Our target is elongation factor 1-beta from Halobacteria, possibly a single domain of it: MAITDTDTEQTTTTVTAVLAVRIPDSAGDDLATDAECRLGRIEGVRAVTIDGLRDLEPRFTATLVTVAVTIESGAAVEDLREGLSDAVCVDTVDRLVANG

The starting reference is a nanobody, numbered sequentially along the chain: QVQLQESGGGLVQAGGSLRLSCAASGNTSSIYATGWYRQAPGKERELVASIKSDGSTKYADSVKGRFTISRDNAKNTVYLQMNSLKPEDTAVYYCAAYAMRRLPGGYRPFTLSIYWGQGTQVTVSS

This is the structural model for those sequences.
């Protein structure tokens, strides 16, 4: 009997949100790729997909990139909200909604 | 690709005015925001002013009330009007364009790139 990863994904919660992400000016050429990488390191995030750009605001030493995202997480929604809100790279967490 | 050409720098007396221009060419419809930055010798490059495609603007505290950023869409040119100039405004001024391009059918629906001009020197004498 083989153990498959399919059972793990069935327990994963899909969450959508609008996140303002701080990208330092020394970052690479693609700010969206940088944002995805930073978000992927956050506790509770198993996978992140950036669905669209909502805003971009140049700042003094960083650029604030506001993105719509889909997050796959095994954490409860409130634990994920806390993890996102505590992340240094995340300025704001809006419209965080579990899908299903 | 976006190419940026700055102009309008020079030497001016304290209290004087200059207008910098940032003319964009290439895929200018992809530009989401344009910023003016400056860098004085021995200092970090800092944002001075920015303007987004929706017309909204932002300014560094040190220049509020003295500098105005504006855009002429017909000419694909962003301006920085600098009034009441002070010696501490002396720096190389750079424009930067933030370009967003959609990517059909890919994992990521867009790219977000920064393009820089070559810089123009502003020197304010006391």
């Amino acid at each position: 009997m083989a153990i498959t990863d399919t059972d793990t994904e069935q327990t994963t919660t899909t969450v959508t949100a609008v996140l303002a992400v701080r990208i330092p000016d020394s970052a690479g050429d693609d700010l969206a790729t940088d944002a995805e990488c930073r978000l992927g390191r956050i506790e509770g995030v198993r996978a992140v997909t950036i669905d669209g750009l909502r805003d971009l605001e140049p700042r003094f030493t960083a650029t604030l990139v506001t993105v719509a995202v889909t997050i796959e997480s095994g954490a409860a929604v409130e634990d994920l909200r806390e993890g996102l809100s505590d992340a240094v790279c995340v300025d704001t967490v809006d419209r965080l909604v579990a899908n299903g | 690709q976006v190419q940026l050409q700055e102009s309008g720098g020079g030497l001016v007396q304290a209290g004087g005015s200059l207008r910098l221009s940032c003319a964009a060419s290439g895929n200018t419809s992809s530009i989401y925001a344009t910023g003016w930055y400056r860098q004085a010798p021995g200092k970090e490059r800092e944002l001075v002013a920015s303007i987004k495609s929706d017309g909204s603007t932002k300014y560094a505290d040190s220049v509020k009330g003295r500098f105005t950023i504006s855009r002429d869409n017909a000419k694909n040119t962003v301006y920085l009007q600098m009034n009441s100039l002070k010696p501490e405004d002396t720096a190389v001024y750079y424009c930067a364009a933030y370009a967003m391009r959609r990517l059909p059918g890919g994992y990521r629906p867009f790219t977000l790139s920064i393009y820089w001009g070559q810089g123009t020197q502003v020197t304010v004498s006391s």

Every structure and every binding outcome here is a computed estimate, not a measurement, and would need experiments to confirm it.

## Mutant 1: L to T at position 112

The first edit is L to T at position 112, in CDR3, and the mutant is predicted to bind more weakly than the reference. The reference stays as it is.

In the reference, the binder's L112 packs on the target's L31, L53, L56 and V65, while its backbone hydrogen-bonds to D30 and to the backbone of L31. T112 keeps the backbone bond to D30, and its side chain adds hydrogen bonds to D30 and to the backbone of L31. Of the packing, only L31 remains. Elsewhere, the binder's Y32 loses L53 and its Y98 loses L31. A likely reason is that T is smaller and more polar than L, so the new hydrogen bonds don't make up for the lost greasy contact.

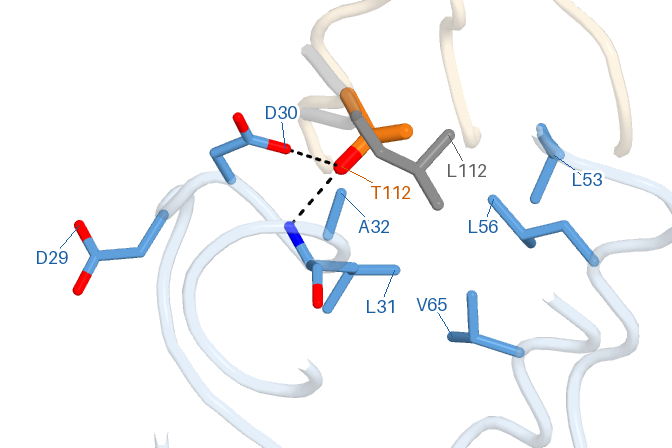
L to T at position 112, with the old side chain in gray, the new one in orange and target residues including D30, L31, L53, L56 and V65 in blue. In every panel, a dashed line is a polar contact in that particular model; the discussion ignores those that don't recur across predictions.

## Mutant 2: F to Y at position 110

Next comes F to Y at position 110, also in CDR3. This mutant is predicted to bind much more weakly, so the edit is dropped.

F110 in the reference lies against the target's A32, I50, G52 and L53, a largely nonpolar patch where a helix residue meets strand residues. For Y110, the model gives no placement we can trust, so there are no new contacts to compare. The edit adds just one hydroxyl to the ring. We can infer that this patch has little use for the extra polar group, though without a reliable pose that stays tentative.

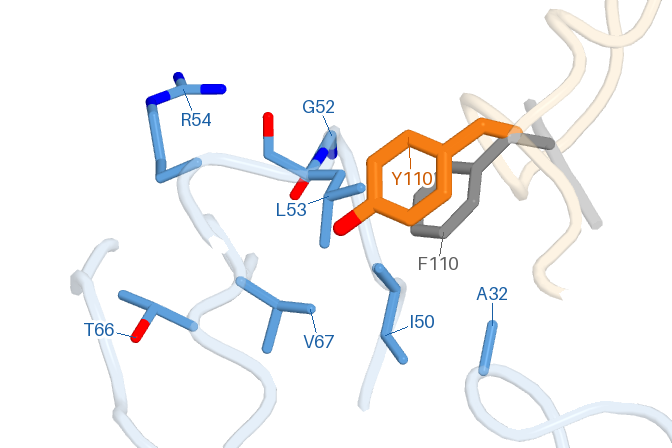
F to Y at position 110, with the variant laid onto the earlier design's pose, near the target's A32, I50, G52 and L53.

## Mutant 3: S to A at position 50

Here the edit is S to A at position 50, in CDR2. Predicted affinity is essentially unchanged, and the reference carries on without the edit.

S50 packs on the target's P58, and A50 does the same. What disappears is a hydroxyl that makes no listed hydrogen bond to the target. Both side chains are small, and P58 offers a nonpolar surface, so it is reasonable to infer that either one fits and that the hydroxyl contributes little here.

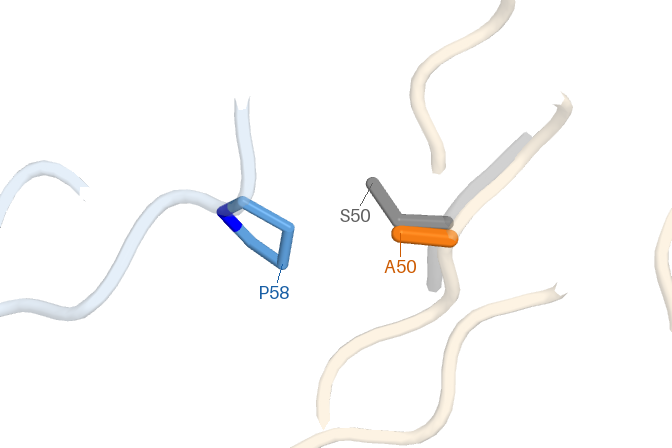
S to A at position 50, beside the target's P58.

## Mutant 4: T to N at position 111

We return to CDR3 for T to N at position 111. The computed binding is about level with the reference, which we keep.

T111 only grazes the target's D30, a loop residue. N111 makes fuller contact with it, yet no hydrogen bond appears. Both side chains are polar and neither carries a charge to set against the negative D30, which may be why the added contact brings no predicted gain. More touching is not automatically better binding.

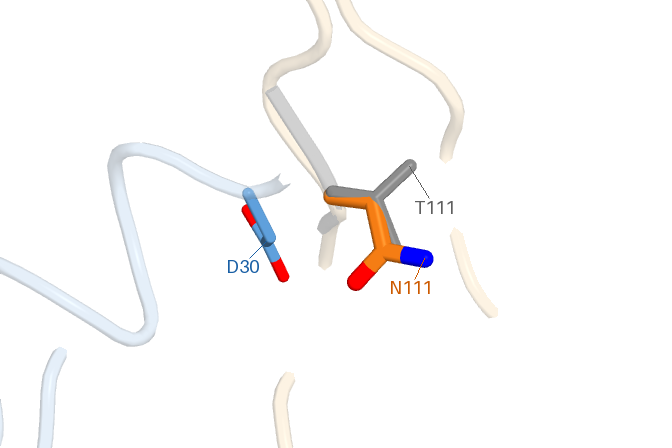
T to N at position 111, beside the target's D30.

## Mutant 5: L to H at position 112

Position 112 comes up again, this time with L to H. The mutant is predicted to bind far more weakly, and L112 stays in the reference.

Recall what L112 does: it packs on the target's L31, L53, L56 and V65, and its backbone bonds to D30 and L31. With H in its place, the modelled arrangement is too uncertain to say which of those contacts survive. H is more polar than L, and the four packing partners are all nonpolar. That mismatch is the plausible explanation, and it agrees with the weaker prediction for T112.

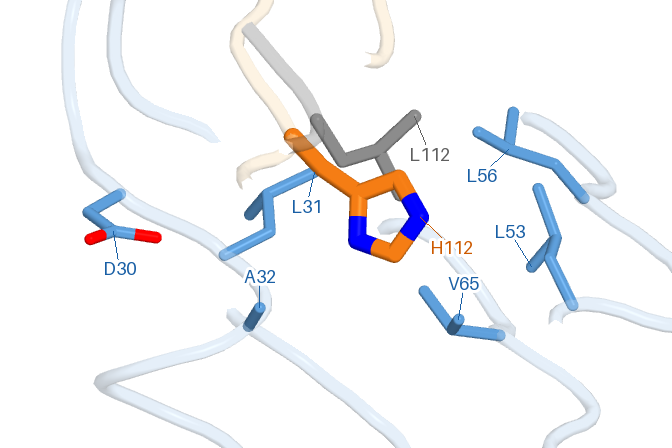
L to H at position 112, near the target's D30, L31, L53, L56 and V65.

## Mutant 6: Y to F at position 98

In this mutant the edit is Y to F at position 98, in CDR3. It is predicted to bind more tightly, so F98 is carried forward into the reference.

Y98 packs on the target's L31, L56, P58 and T63, and also hydrogen-bonds to T63. F98 keeps all four packing contacts and gives up the hydrogen bond. The binder's R108 also loses its salt bridge with the target's E36. On paper, then, contacts are only lost. One inference is that shielding the hydroxyl from water among mostly nonpolar neighbors costs more than its single hydrogen bond returns, while the aromatic ring does the useful work.

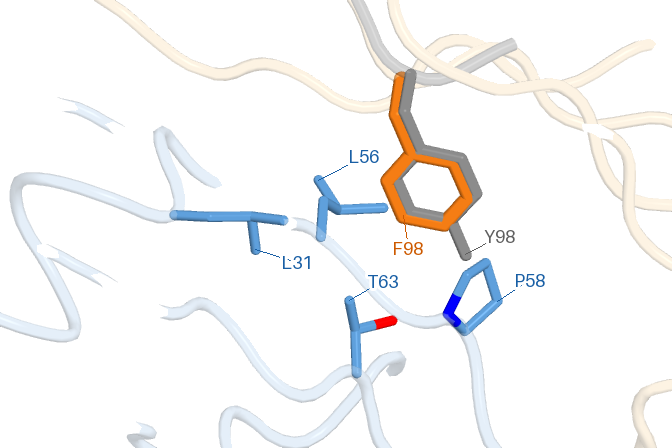
Y to F at position 98, with the target's L31, L56, P58 and T63.

## Mutant 7: K to I at position 52

On the new reference, we try K to I at position 52, in CDR2. The edit is expected to reduce affinity severely, and K52 is retained.

K52 forms a salt bridge with the target's D55, a strand residue. I52 makes no lasting contact with the target at all, and the binder's Y32 loses its packing on D55 as well. The chemistry is plain: K is positive, D is negative, and I has no charge to offer. Losing that attraction is the likely cause of the predicted drop.

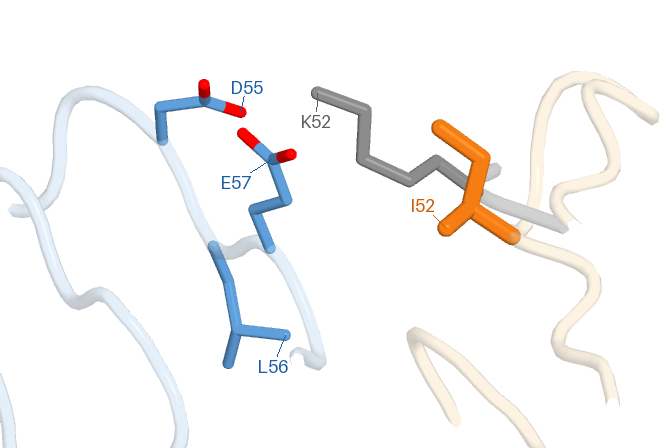
K to I at position 52, near the target's D55, L56 and E57.

## Mutant 8: S to K at position 113

The edit is S to K at position 113, toward the end of CDR3. This mutant is predicted to bind more tightly, and K113 joins F98 in the reference.

S113 has no steady contact with the target. K113 reaches only the edge of D29 and D30, two acidic loop residues. Elsewhere, the binder's K52 gains a salt bridge with the target's E57. A positive side chain near two negative ones should be favorable even without close contact, so charge attraction is a sensible inference. How much of the gain comes from K113 itself and how much from the change at K52 can't be separated here.

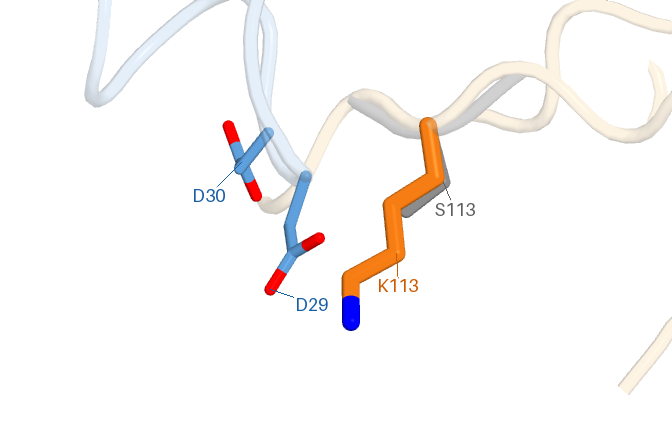
S to K at position 113, near the target's D29 and D30.

## Mutant 9: A to I at position 33

Now a CDR1 edit, A to I at position 33. The predicted affinity hardly moves, and the reference keeps A33.

A33 lightly brushes the target's L56. The larger I33 packs on both L56 and P58, which looks like a natural match of nonpolar surfaces. Its neighbors in the binder pay for it, though: Y32 loses L53, S50 loses P58, and K52 loses its salt bridge with E57. The likeliest reading is a trade, with the bulkier side chain gaining local contact while others give theirs up.

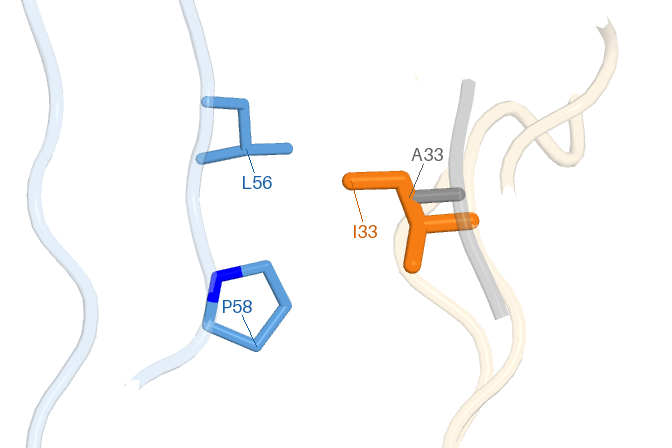
A to I at position 33, with the target's L56 and P58.

## Mutant 10: K to D at position 58

At position 58, in CDR2, the edit is K to D. Despite the reversed charge, binding is predicted to be about the same, and the edit is not adopted.

K58 packs on the target's E57 and forms a salt bridge with it. D58 has no stable contact with the target, and the binder's K52 loses its own salt bridge with E57. Putting a negative side chain where a positive one faced E57 ought to hurt. The listed contacts don't explain why the prediction stays level, but they do suggest that the K58 to E57 pairing matters less than it appears to.

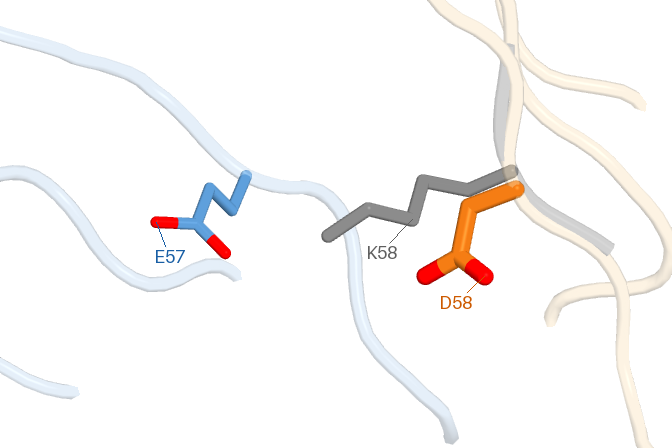
K to D at position 58, near the target's E57.

## Mutant 11: M to L at position 100

This edit is M to L at position 100, in CDR3. The mutant is predicted to match the reference closely, and M100 stays.

M100 packs on the target's L53, and so does L100. Two other binder residues, Y32 and L112, lose their contact with L53. Since M and L are both nonpolar and similar in size, a near-even result is what we might expect. The losses around L53 evidently don't shift the prediction much.

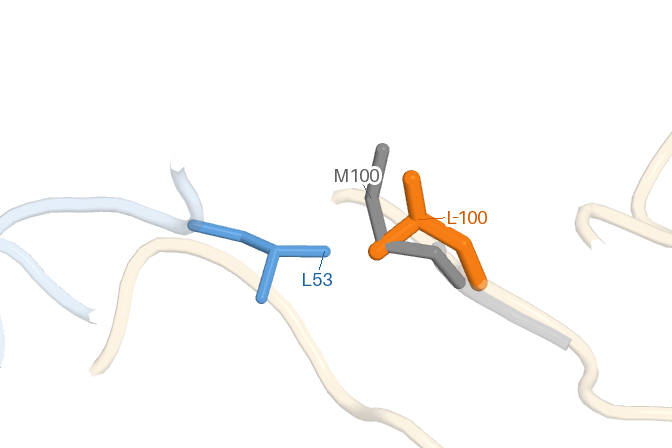
M to L at position 100, beside the target's L53.

## Mutant 12: I to L at position 114

At the far end of CDR3, we test I to L at position 114. Again there is no real change in predicted binding, and the reference is kept.

I114 packs on the target's L31, in a helix. L114 leaves L31 and rests against D25, in a loop. The two side chains are the same size and equally nonpolar, so the exchange is mild in itself. Losing a nonpolar neighbor for an acidic one seems to cost little, which suggests that this contact at the edge of CDR3 is not a major contributor.

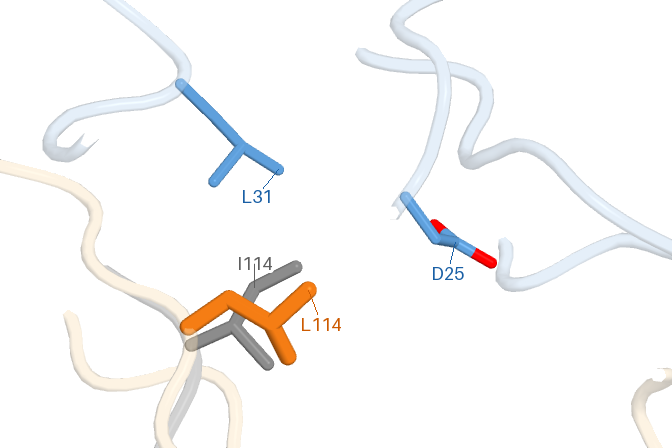
I to L at position 114, near the target's D25 and L31.

## Mutant 13: S to L at position 50

Back at position 50, the edit is now S to L. It is expected to reduce affinity sharply, and S50 remains.

L50 still packs on the target's P58, just as S50 and A50 do. The trouble shows up next door. The binder's framework residue L47 loses its packing on the target's R59 and F60, along with a backbone-to-backbone hydrogen bond with F60. The binder's T111 gains contact with D30, which doesn't rescue the prediction. Since the small A is tolerated here, size is the likely problem: L seems too bulky to sit by P58 without disturbing L47.

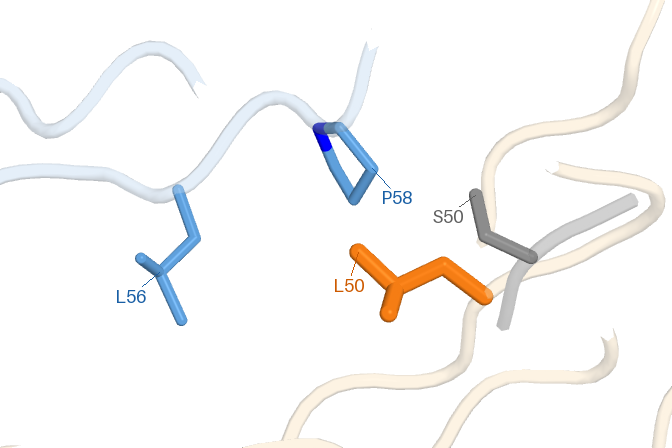
S to L at position 50, near the target's L56 and P58.

## Mutant 14: F to L at position 98

With F98 now in the reference, the edit is F to L at position 98. The mutant is predicted to bind more weakly, so F98 stays.

L98 holds on to the target's L56, P58 and T63 but loses L31. There are gains elsewhere, with the binder's A33 now packing on P58 and its L112 on A32. L is nonpolar like F, but it is smaller and has no aromatic ring. The inference is that this site wants the ring's broad surface as well as its greasiness.

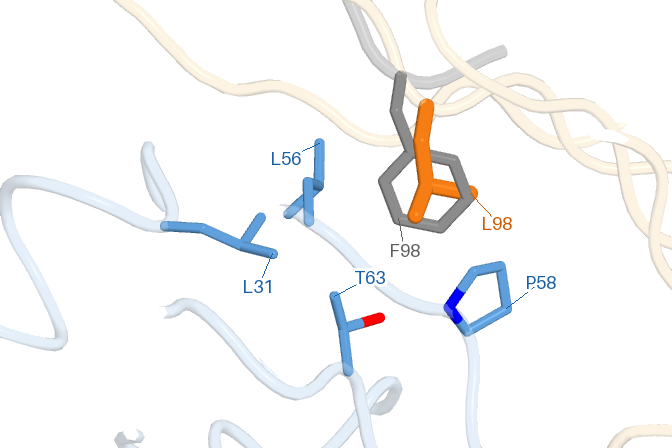
F to L at position 98, with the target's L31, L56, P58 and T63.

## Mutant 15: L to A at position 112

Position 112 returns with L to A. Predicted binding is weaker, and L112 is kept.

This edit is informative because A112 preserves both backbone hydrogen bonds, to D30 and to L31. It still packs on L31 and L56, but contact with L53 and V65 is gone. Around it, the binder's K52 gains packing on E57 and M100 gains L56, while Y32 loses L53, F98 loses L31 and P109 loses D51. The backbone bonds alone don't appear to be enough. A is simply too small to fill the space that L does, which is probably the main cost.

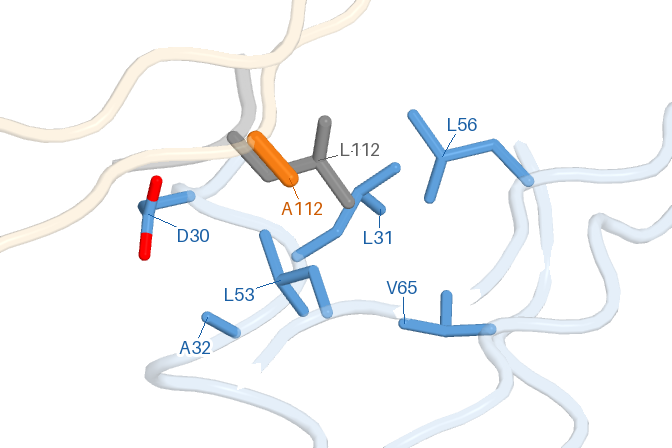
L to A at position 112, near the target's D30, L31, L53, L56 and V65.

## Mutant 16: L to Y at position 112

The same position now goes from L to Y. This mutant is predicted to bind far more weakly, and the reference is unchanged.

Y112 has no dependable modelled position, so we can't trace its contacts one by one. L112, by contrast, is well placed among L31, L53, L56 and V65 of the target. Y is larger than L and carries a hydroxyl, and either property could be unwelcome among those nonpolar side chains. This mutant can't tell us which one matters more.

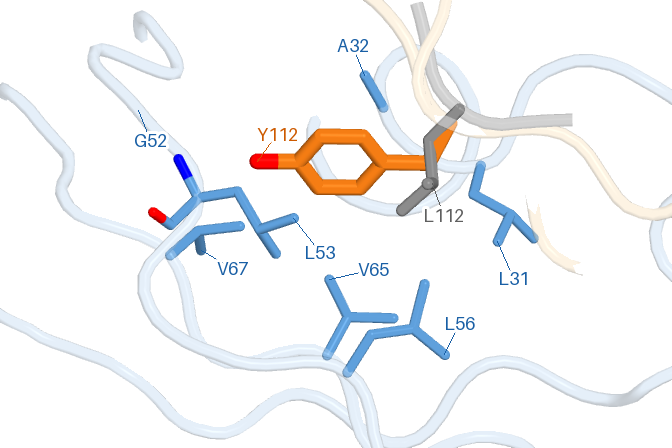
L to Y at position 112, near the target's L31, L53, L56 and V65.

## Mutant 17: Y to I at position 32

In CDR1, the edit is Y to I at position 32. It is expected to enhance affinity, and I32 goes into the reference beside F98 and K113.

Y32 packs on the target's L53 and L56, whereas I32 packs on L56 alone. The contact list gets shorter while the prediction improves, so contacts don't account for the gain. A modest inference is that a fully nonpolar side chain suits L56 better than one with a hydroxyl. Notice too that Y32 has repeatedly lost its contact with L53 in other mutants, sometimes with no predicted penalty.

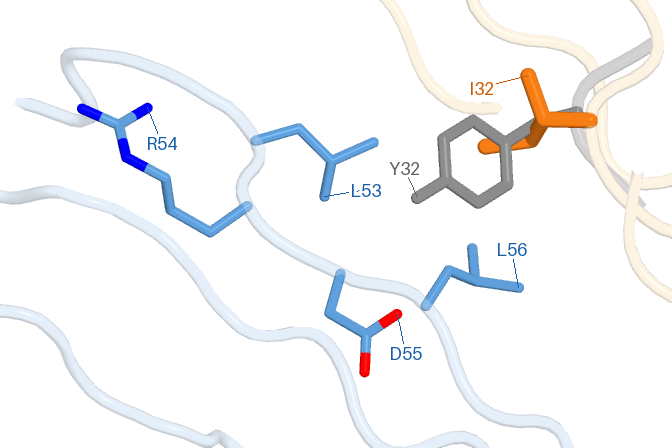
Y to I at position 32, near the target's L53, D55 and L56.

## Mutant 18: F to S at position 98

The edit here is F to S at position 98. The mutant is predicted to bind much more weakly, and F98 is retained.

F98 packs on the target's L31, L56, P58 and T63. S98 keeps only L56. S is small and polar, so it most likely leaves a nonpolar surface poorly covered. Together with L98, it gives a graded picture: losing the ring is predicted to hurt, and losing nearly all the nonpolar bulk to hurt much more.

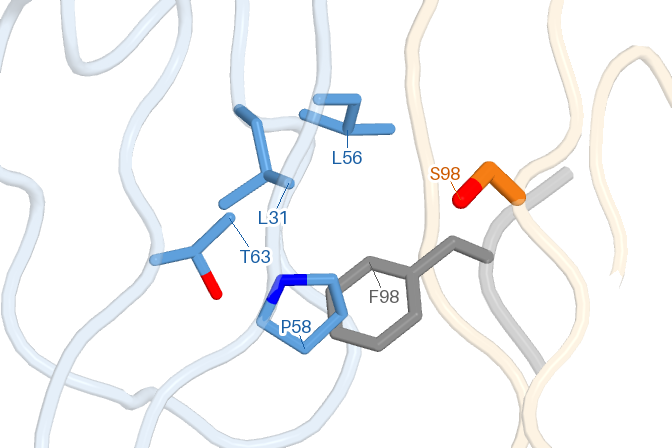
F to S at position 98, with the target's L31, L56, P58 and T63.

## The best design

The best design is the reference as it now stands, with three edits to the start: Y to F at position 98, S to K at position 113, and Y to I at position 32. It is predicted to bind far more tightly than the starting nanobody.

Its sequence: QVQLQESGGGLVQAGGSLRLSCAASGNTSSIIATGWYRQAPGKERELVASIKSDGSTKYADSVKGRFTISRDNAKNTVYLQMNSLKPEDTAVYYCAAFAMRRLPGGYRPFTLKIYWGQGTQVTVSS

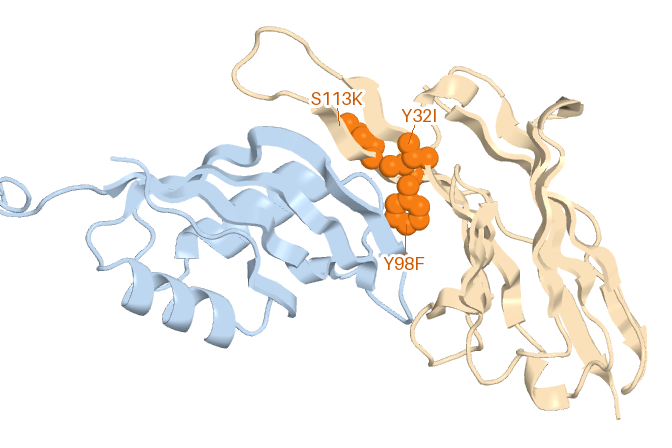
The whole final complex, with the target in pale blue, the binder in pale orange and the side chains that differ from the start as orange spheres.

## What this target wants from a binder

The predictions favor a nonpolar CDR3 core. Position 112 wants L, set among the target's L31, L53, L56 and V65: T and A are predicted to be weaker, H and Y much weaker. Position 98 wants an aromatic ring without a hydroxyl, with F ahead of Y, L behind F, and S far behind. Position 110 favors F over Y against A32, I50, G52 and L53, though only that one swap was tried.

Around this core, the target is acidic, and positive charge helps in the right places. K52, facing D55, looks important, since I there is predicted to be very costly. K113, near D29 and D30, is predicted to help. Charge is not a universal rule, however: K58 pairs with E57, yet D58 is predicted to do about as well.

Position 50 should stay small beside P58; S and A look equal, while L is predicted to do serious harm. Position 32 favors I over Y, for reasons the contacts leave open. The single swaps tried at positions 33, 100, 111 and 114 make little predicted difference, so those sites look more forgiving.

What to avoid, then, is polarity or the wrong size at position 112, a hydroxyl on the rings at 98 and 110, bulk at position 50, and loss of the positive charge at position 52. And don't judge an edit by its number of contacts alone: two of the three edits kept here have fewer at their own position than the residues they replace.